The target is an archaeal SWIM-type domain-containing protein.

Target sequence: MRKGYTQIVLKEEEAKRIEQFIKSDKRFEGRTFSNAAKTILLEYIEYHDYLRRYGPFLKFIGAEGNLIFIYDHFIDRIVEVEVHDRMLYCRYHGNSECAHIGFCFAVPELYRVFNEKGFKQPKRIVEDEK

Starting minibinder sequence: MSEEEAIRRMFEKLDELKREYGLSEKELRAFREYFKAKIEEFFEYFNSEKAARAFLNFLFQSAEFMAKKLKNQ

Here is the predicted structure of the unmutated complex.
């Protein structure tokens, strides 16, 4: 063990979960496991301290097929949002106007899906109640 | 709604949260800058009135969550 350094021990299963998360986040592309894990831990500490990090109560988990998965910290569960042509539908709230729907538009990873479903191109998507 | 109207409604909500949770002037200013930028980014990409209403609802709840976290430590 090098002077001024310490180690933590992880079960193989725990390490695999952390590695999978790291691989799914482009911020860590090209980073070693140790470097990425250290960054995550230090950011978690700073996140809980102050306004410097405005953490949302919703977290994008992923998308599969025509479903978007969001973790909602208020209700402590995964919420499913259905993707349709020019419409998102929240299975939890049973509507298309809730905060879960609004959150989807703040998730950059979903913009390609929105383009395919006719949401993007502001000047080309003019059909609303006006 | 227009971008300007969405920002106005957001600022009104933030004024309410300042009163309700006791935000400082610095905190209010930071919230205004943050949420204004998010609204500007939304209107750069989307033009649906229904989507704008849903997005604003998300921002309202986000602002309240952040205000609660700040004061609940």
């Amino acid at each position: 063990m090098r002077k001024g350094y310490t180690q933590i021990v992880l079960k193989e299963e725990e390490a695999k979960r952390i590695e999978q998360f790291i691989k799914s986040d482009k911020r860590f592309e090209g980073r070693t496991f140790s470097n990425a894990a250290k960054t995550i831990l230090l950011e978690y500490i700073e996140y809980h301290d102050y306004l410097r990090r405005y953490g949302p109560f919703l977290k994008f988990i992923g998308a599969e097929g025509n479903l978007i998965f969001i973790y909602d910290h208020f209700i402590d569960r995964i919420v499913e949002v259905e993707v349709h042509d020019r419409m998102l539908y929240c299975r939890y709230h049973g509507n298309s106007e809730c905060a879960h729907i609004g959150f989807c538009f703040a998730v950059p990873e979903l913009y390609r899906v929105f383009n395919e479903k006719g949401f993007k191109q502001p000047k080309r998507i003019v059909e609303d109640e006006k | 709604m227009s971008e300007e109207e969405a920002i106005r409604r957001m600022f009104e909500k933030l004024d309410e949260l300042k009163r309700e949770y006791g935000l400082s002037e610095k905190e209010l200013r930071a919230f205004r800058e943050y949420f204004k930028a998010k609204i500007e980014e939304f209107f750069e990409y989307f033009n649906s009135e229904k989507a704008a209403r849903a997005f604003l609802n998300f921002l309202f709840q986000s602002a309240e969550f952040m205000a609660k976290k700040l004061k609940n430590q």

All structures and binding effects described here come from a prediction model, and none was measured in the laboratory.

## Mutant 1: Y34A

Y34, in the binder's second helix, makes no steady contact with the target. Trimming it to alanine is predicted to be beneficial. A34 has no steady contact either, but the binder shifts and its F31 leaves target L51. Removing the ring may allow a better fit, though no new contact explains the gain. Y34A enters the parent sequence.

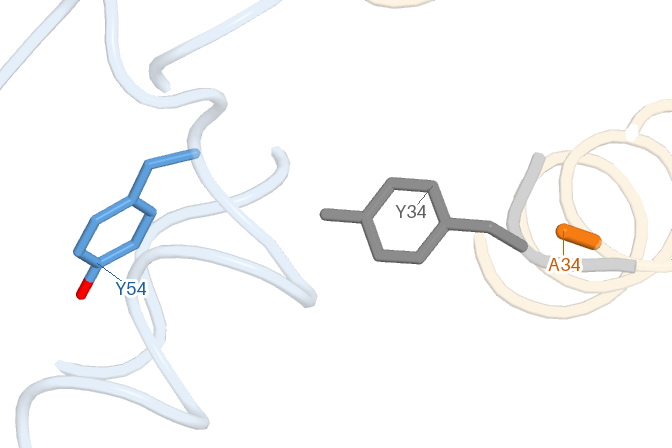
Y34A near target Y54, with the old side chain gray, the new one orange and target residues blue. Dashes in these pictures mark polar contacts in a single prediction; some don't hold up in repeat predictions, and the text doesn't count them.

## Mutant 2: K38F

Binder K38, a turn further along helix 2, hydrogen-bonds to the backbone of target R52. Phenylalanine here is predicted to weaken binding severely, and the model cannot place the mutant with confidence. A rigid ring with no hydrogen-bond donor is probably a poor substitute for a flexible, charged side chain.

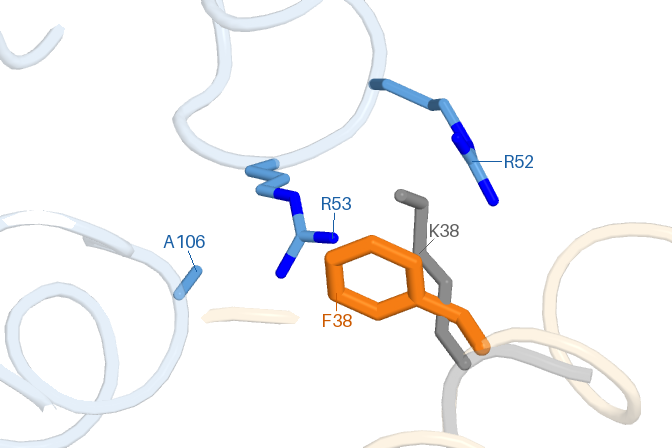
K38F laid onto the parent's pose, with target R52, R53 and A106.

## Mutant 3: A54L

In the binder's third helix, A54 rests against target E97 and I101. The change to leucine is expected to hurt badly. No reliable binding mode emerges. Alanine lets a helix approach its partner closely, and leucine may obstruct that approach.

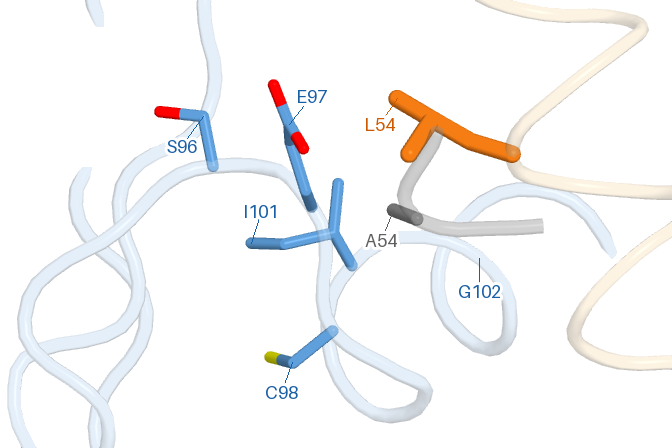
A54L beside target S96, E97, C98, I101 and G102.

## Mutant 4: F42S

F42 extends from binder helix 2 onto target F105. With serine in its place, the predicted effect is strongly deleterious, and the arrangement of the complex becomes uncertain. A small polar group cannot cover an aromatic ring, so the likely cost is lost hydrophobic packing.

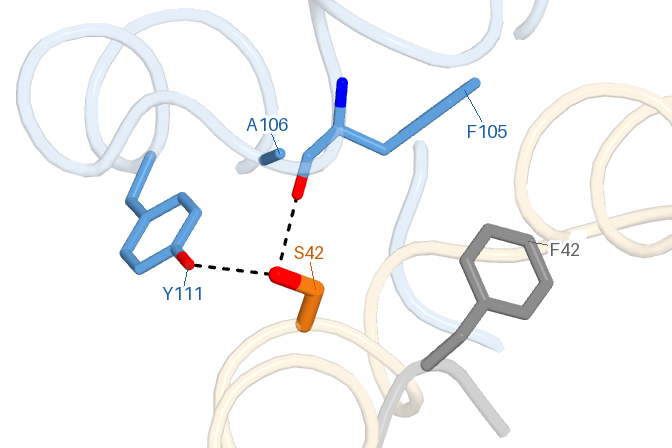
F42S with target F105, A106 and Y111.

## Mutant 5: F58Y

F58, on binder helix 3, nestles among target F57, L58, A99, G102 and F103. Adding a hydroxyl to make tyrosine is predicted to weaken binding greatly. The model finds no convincing placement. This nonpolar pocket probably offers the hydroxyl neither room nor a partner to replace the water it gives up.

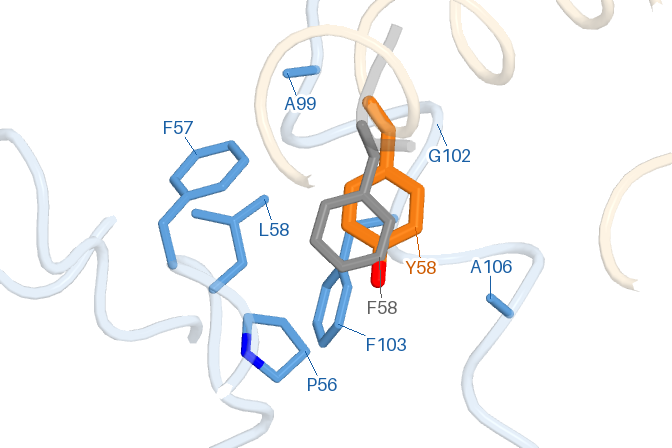
F58Y among target F57, L58, A99, G102 and F103.

## Mutant 6: F55M

In the parent sequence, F55 of helix 3 lies over target G102. Methionine is expected to hurt. M55 only grazes target G102 and F105, and the binder moves: its K38 and S62 reach target Y50 and Y54, respectively, but its F42 leaves target F105 and its F46 leaves target Y111 and F114. Glycine leaves a shallow spot on a helix, which a flat ring may cover better than a flexible chain.

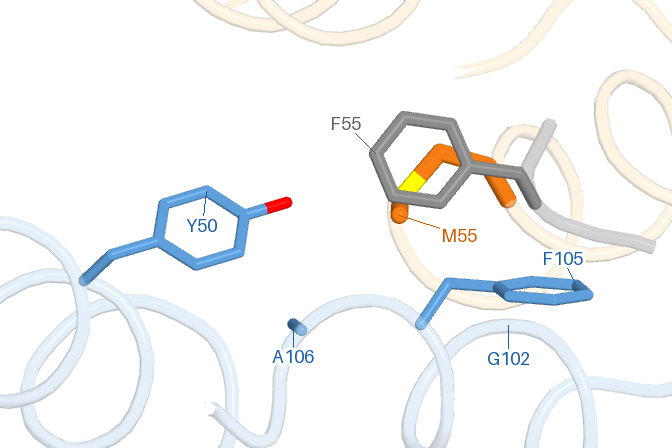
F55M with target Y50, G102, F105 and A106.

## Mutant 7: A51R

Binder A51, early in helix 3, touches target F105. Arginine at this position is predicted to be highly deleterious, leaving no trustworthy model of the complex. Its long, positively charged side chain may be hard to accommodate beside a hydrophobic patch, with target R86 also nearby.

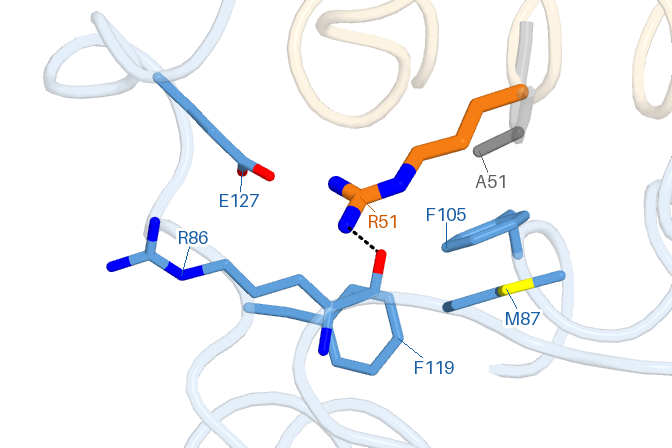
A51R with target R86, M87, F105, F119 and E127.

## Mutant 8: A54V

Valine now replaces binder A54, the neighbor of target E97 and I101. This change is predicted to weaken binding. V54 keeps both contacts, but target E97 loses its packing with binder K50 and its salt bridge with binder R53, while binder F55 comes off target G102. The branched side chain seems to wedge the surfaces apart.

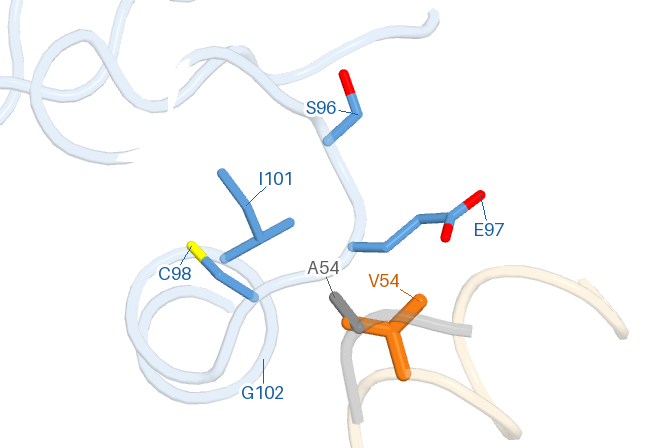
A54V next to target S96, E97, I101 and G102.

## Mutant 9: F42Y

Tyrosine preserves the ring with which binder F42 meets target F105 and adds a hydroxyl. The change is expected to hurt severely, and the binder's position is no longer well defined. Taken with F42S, this suggests that the site needs a side chain that is both large and nonpolar.

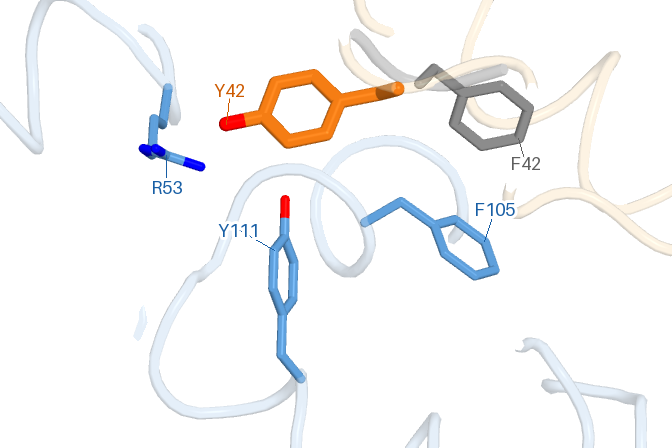
F42Y laid onto the parent's pose, with target R53, F105 and Y111.

## Mutant 10: F43H

F43, in binder helix 2, only brushes target Q121 and K123. The prediction for histidine is strongly deleterious, with no dependable docking. Such slight contacts do not explain so large a loss. F43 may instead support the binder's own fold, a role that a polar ring would fill less well.

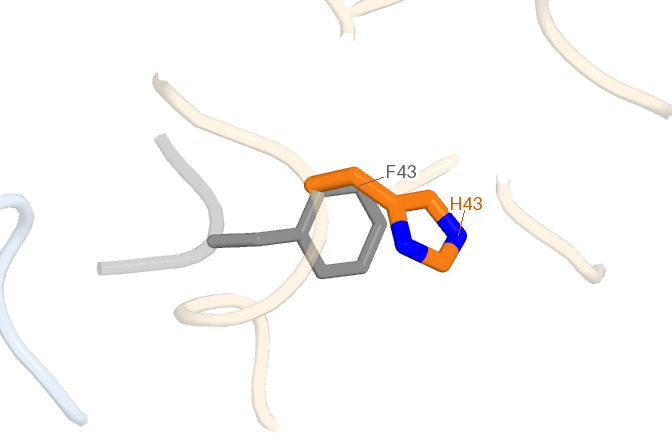
F43H, with no target residue close enough to be drawn.

## Mutant 11: A54W

Binder A54, against target E97 and I101, now becomes the largest amino acid. Tryptophan is expected to hurt. W54 reaches target M87, L88, I101, F105 and F119 and hydrogen-bonds to the backbone of target S96. Yet, as with valine, binder K50 and R53 lose target E97, and binder F55 loses target G102.

The new contacts apparently fail to repay this disruption. Every enlargement tried here fares worse than alanine, although size alone cannot explain why leucine fares worst.

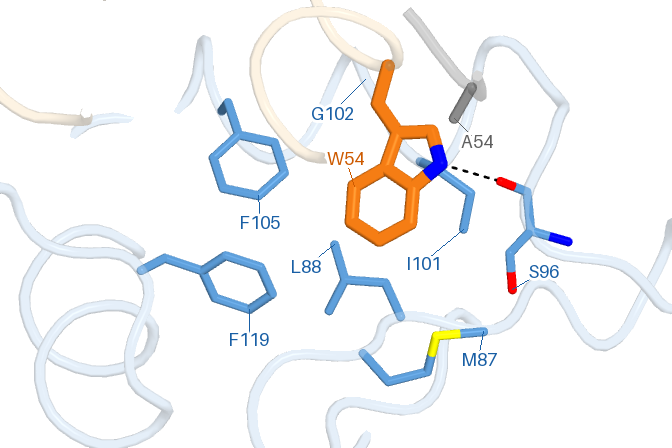
A54W among target M87, L88, S96, I101, F105 and F119.

## Mutant 12: A51V

This change puts valine at binder A51, beside target F105. Binding is predicted to weaken. V51 touches target F119 as well as F105, binder F35 and S62 engage target Y54, and binder K38 meets target Y50, while binder K50 loses target E97. These contacts do not account for the decline. One possible cause is that valine, branched close to the backbone, suits a helix poorly.

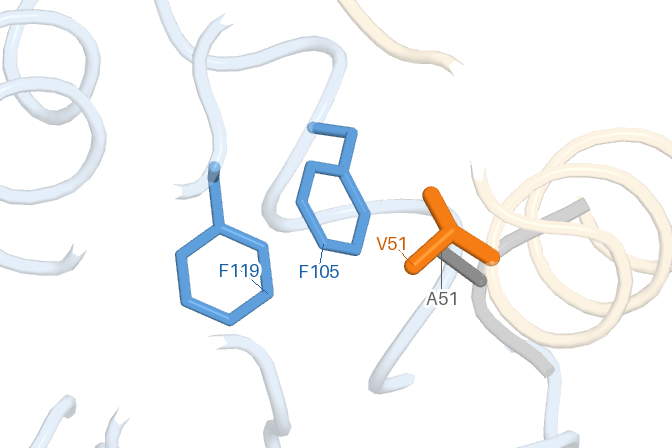
A51V against target F105 and F119.

## Mutant 13: F65L

Late in binder helix 3, F65 sits against target P56, F57 and F74. Leucine is predicted to be very deleterious, and the model cannot settle on a bound arrangement. Hydrophobicity alone seems insufficient: proline and aromatic rings pack well against a broad, flat face, which leucine lacks.

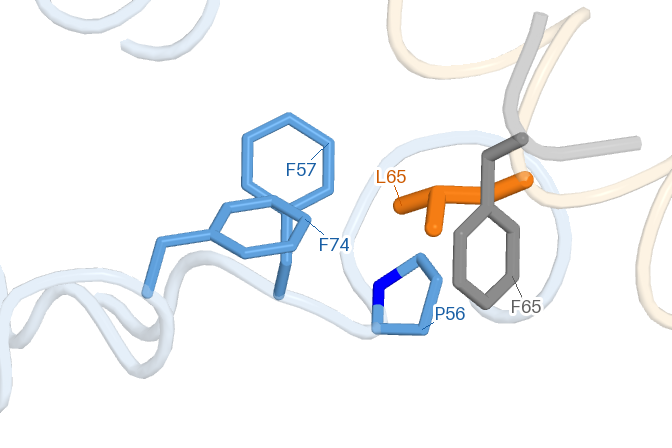
F65L with target P56, F57 and F74.

## Mutant 14: Y45K

In the parent sequence, Y45 at the end of helix 2 forms a backbone-to-backbone hydrogen bond with target Q121. Lysine here is expected to help. K45 retains that bond and lies against target Y111. The binder also shifts, bringing its F35 onto target Y54 and its K38 onto target Y50 and Y54.

Lysine's hydrocarbon stem can rest on a ring while its charge stays in water, and the gain may come from this fit, the shift, or both. The parent sequence now carries Y34A+Y45K.

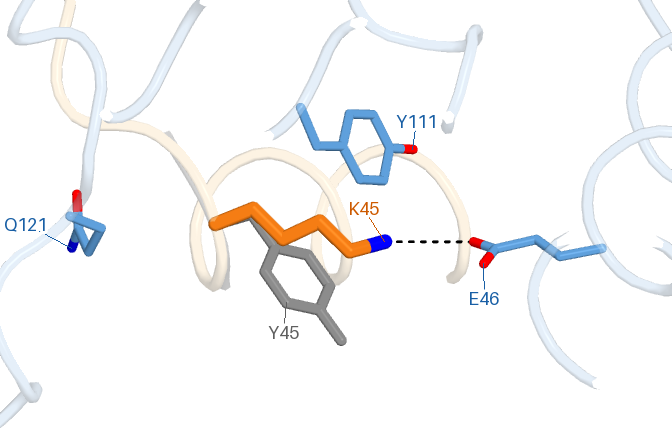
Y45K with target E46, Y111 and Q121.

## Mutant 15: K50M

Binder K50, near the start of helix 3, now contacts target S96. Methionine is predicted to be neutral. M50 adds target M87 and F119, but the binder moves, so that its F35 and K38 lose target Y54 and its A51 loses target F119. Gains and losses plausibly cancel, and the parent sequence keeps K50.

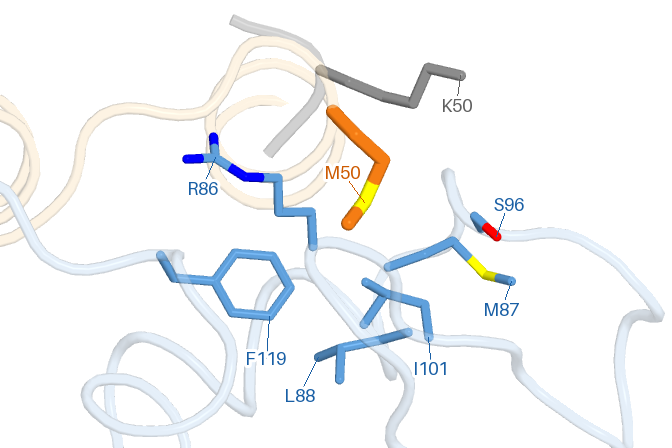
K50M with the parent laid onto the new pose, near target M87, S96 and F119.

## Mutant 16: A34F

Binder A34 makes only glancing contact with target Y54. Restoring a ring, this time phenylalanine, is predicted to be deleterious. F34 finds no steady partner, binder F35 and K38 lose target Y54, and binder F43 loses a backbone hydrogen bond to target Q121. Together with Y34A, this suggests that bulk here hinders the seating of helix 2.

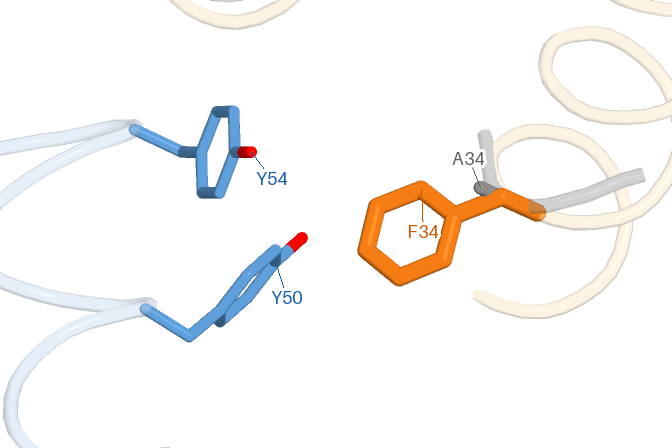
A34F near target Y50 and Y54.

## Mutant 17: A51E

In the current parent sequence, A51 touches target F105 and F119. Glutamate is expected to neither help nor hurt. E51 keeps target F105 and binder S62 gains target F57, but binder F43 and K45 lose their hydrogen bonds to target Q121, and binder F46 leaves target F114.

Position 51 therefore need not be tiny. Glutamate may fare better than arginine or valine because it favors helices and has basic target residues nearby, though those mutants had an earlier parent. A51 stays.

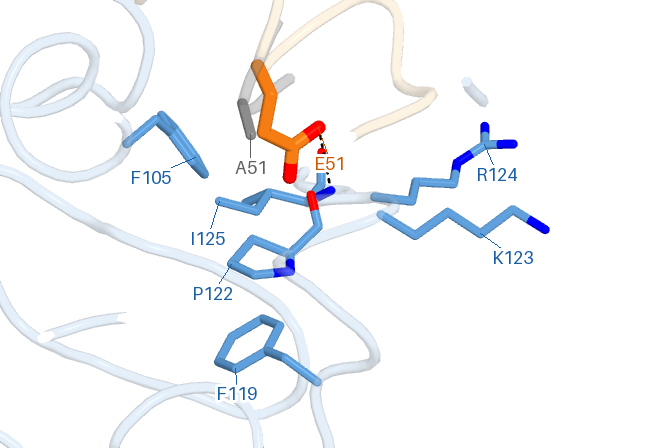
A51E with target F105, F119, K123 and R124.

## Mutant 18: F55L

Leucine replaces binder F55, the ring covering target G102. The change is predicted to weaken binding. L55 scarcely reaches that glycine, and as the binder shifts, its K38 leaves target Y50 and Y54 and its A51 leaves target F119. As with methionine, an aliphatic side chain seems unable to hold the position that the ring supports.

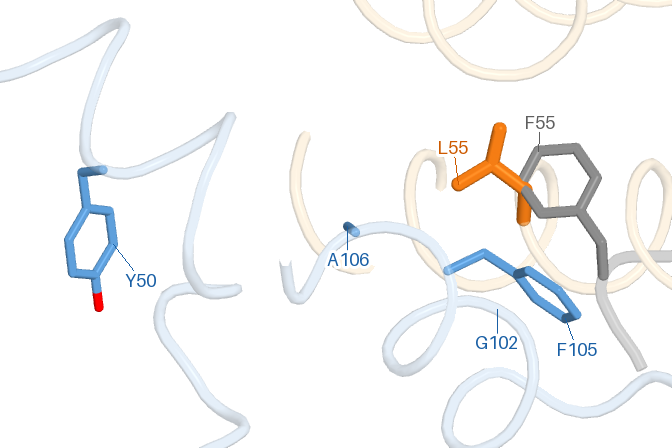
F55L with target Y50, G102, F105 and A106.

## Mutant 19: K38R

Binder K38 now lies against target Y50 and Y54. Arginine is predicted to strengthen binding. R38 keeps both contacts and adds a hydrogen bond to target Y54, while binder S62 gains target F57. The flat, charged guanidinium group can both lie against aromatic rings and donate hydrogen bonds, a combination that probably suits these tyrosines and that phenylalanine could not offer. K38R is carried forward.

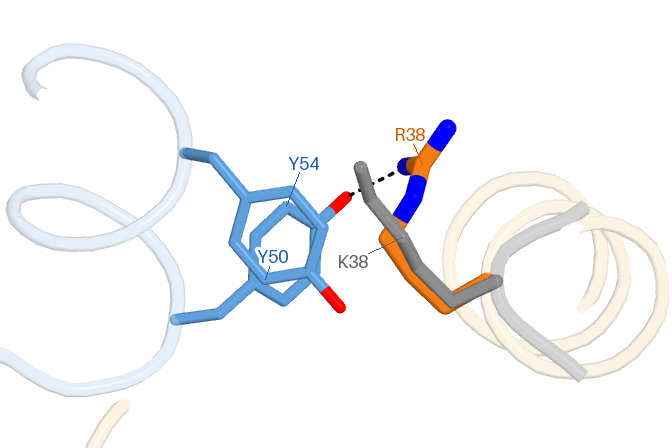
K38R with target Y50 and Y54.

## What the target favors

The best design is Y34A+K38R+Y45K. It has a confidently modelled interface and is predicted to bind far better than the starting design.

Final sequence: MSEEEAIRRMFEKLDELKREYGLSEKELRAFREAFKARIEEFFEKFNSEKAARAFLNFLFQSAEFMAKKLKNQ

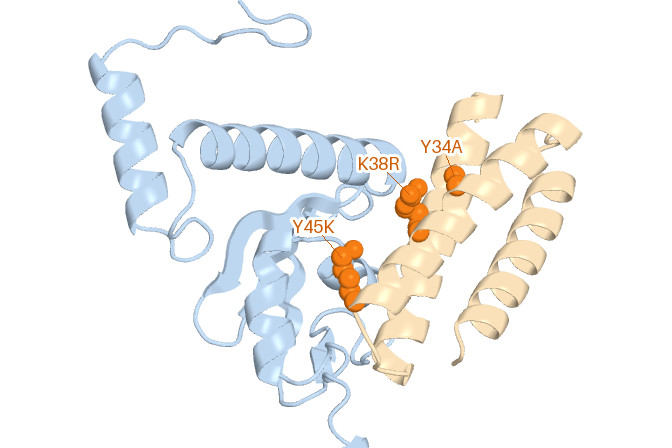
The final complex, with the target pale blue, the binder pale orange and the changed side chains as orange spheres.

The predictions favor an interface built on binder phenylalanines. F42 covers target F105, F55 lies over target G102, F58 fills the pocket around target L58, A99 and F103, and F65 meets target P56, F57 and F74. Every replacement tried at these positions is expected to hurt, whether aliphatic, polar or tyrosine. Binder F46, in the loop between helices 2 and 3, also lies against target F105, Y111, F114 and F119, but its importance is untested. Binder F43 is best retained despite its minimal contact.

Around this core, the predictions favor long, positively charged side chains against the target's tyrosines: binder R38 at target Y50 and Y54, and binder K45 at target Y111. Alanine is preferred at binder position 54, close to target E97 and I101, and at position 34, where it seems to leave helix 2 room to settle. Binder position 50 accepts lysine or methionine, and position 51 accepts alanine or glutamate.

The changes to avoid, by these predictions, are aromatic rings at binder positions 34 and 38, arginine or valine at 51, extra bulk at 54, and hydroxyls on the core phenylalanines. A larger side chain that gains contacts can still lower predicted binding, probably by displacing its neighbors from the target.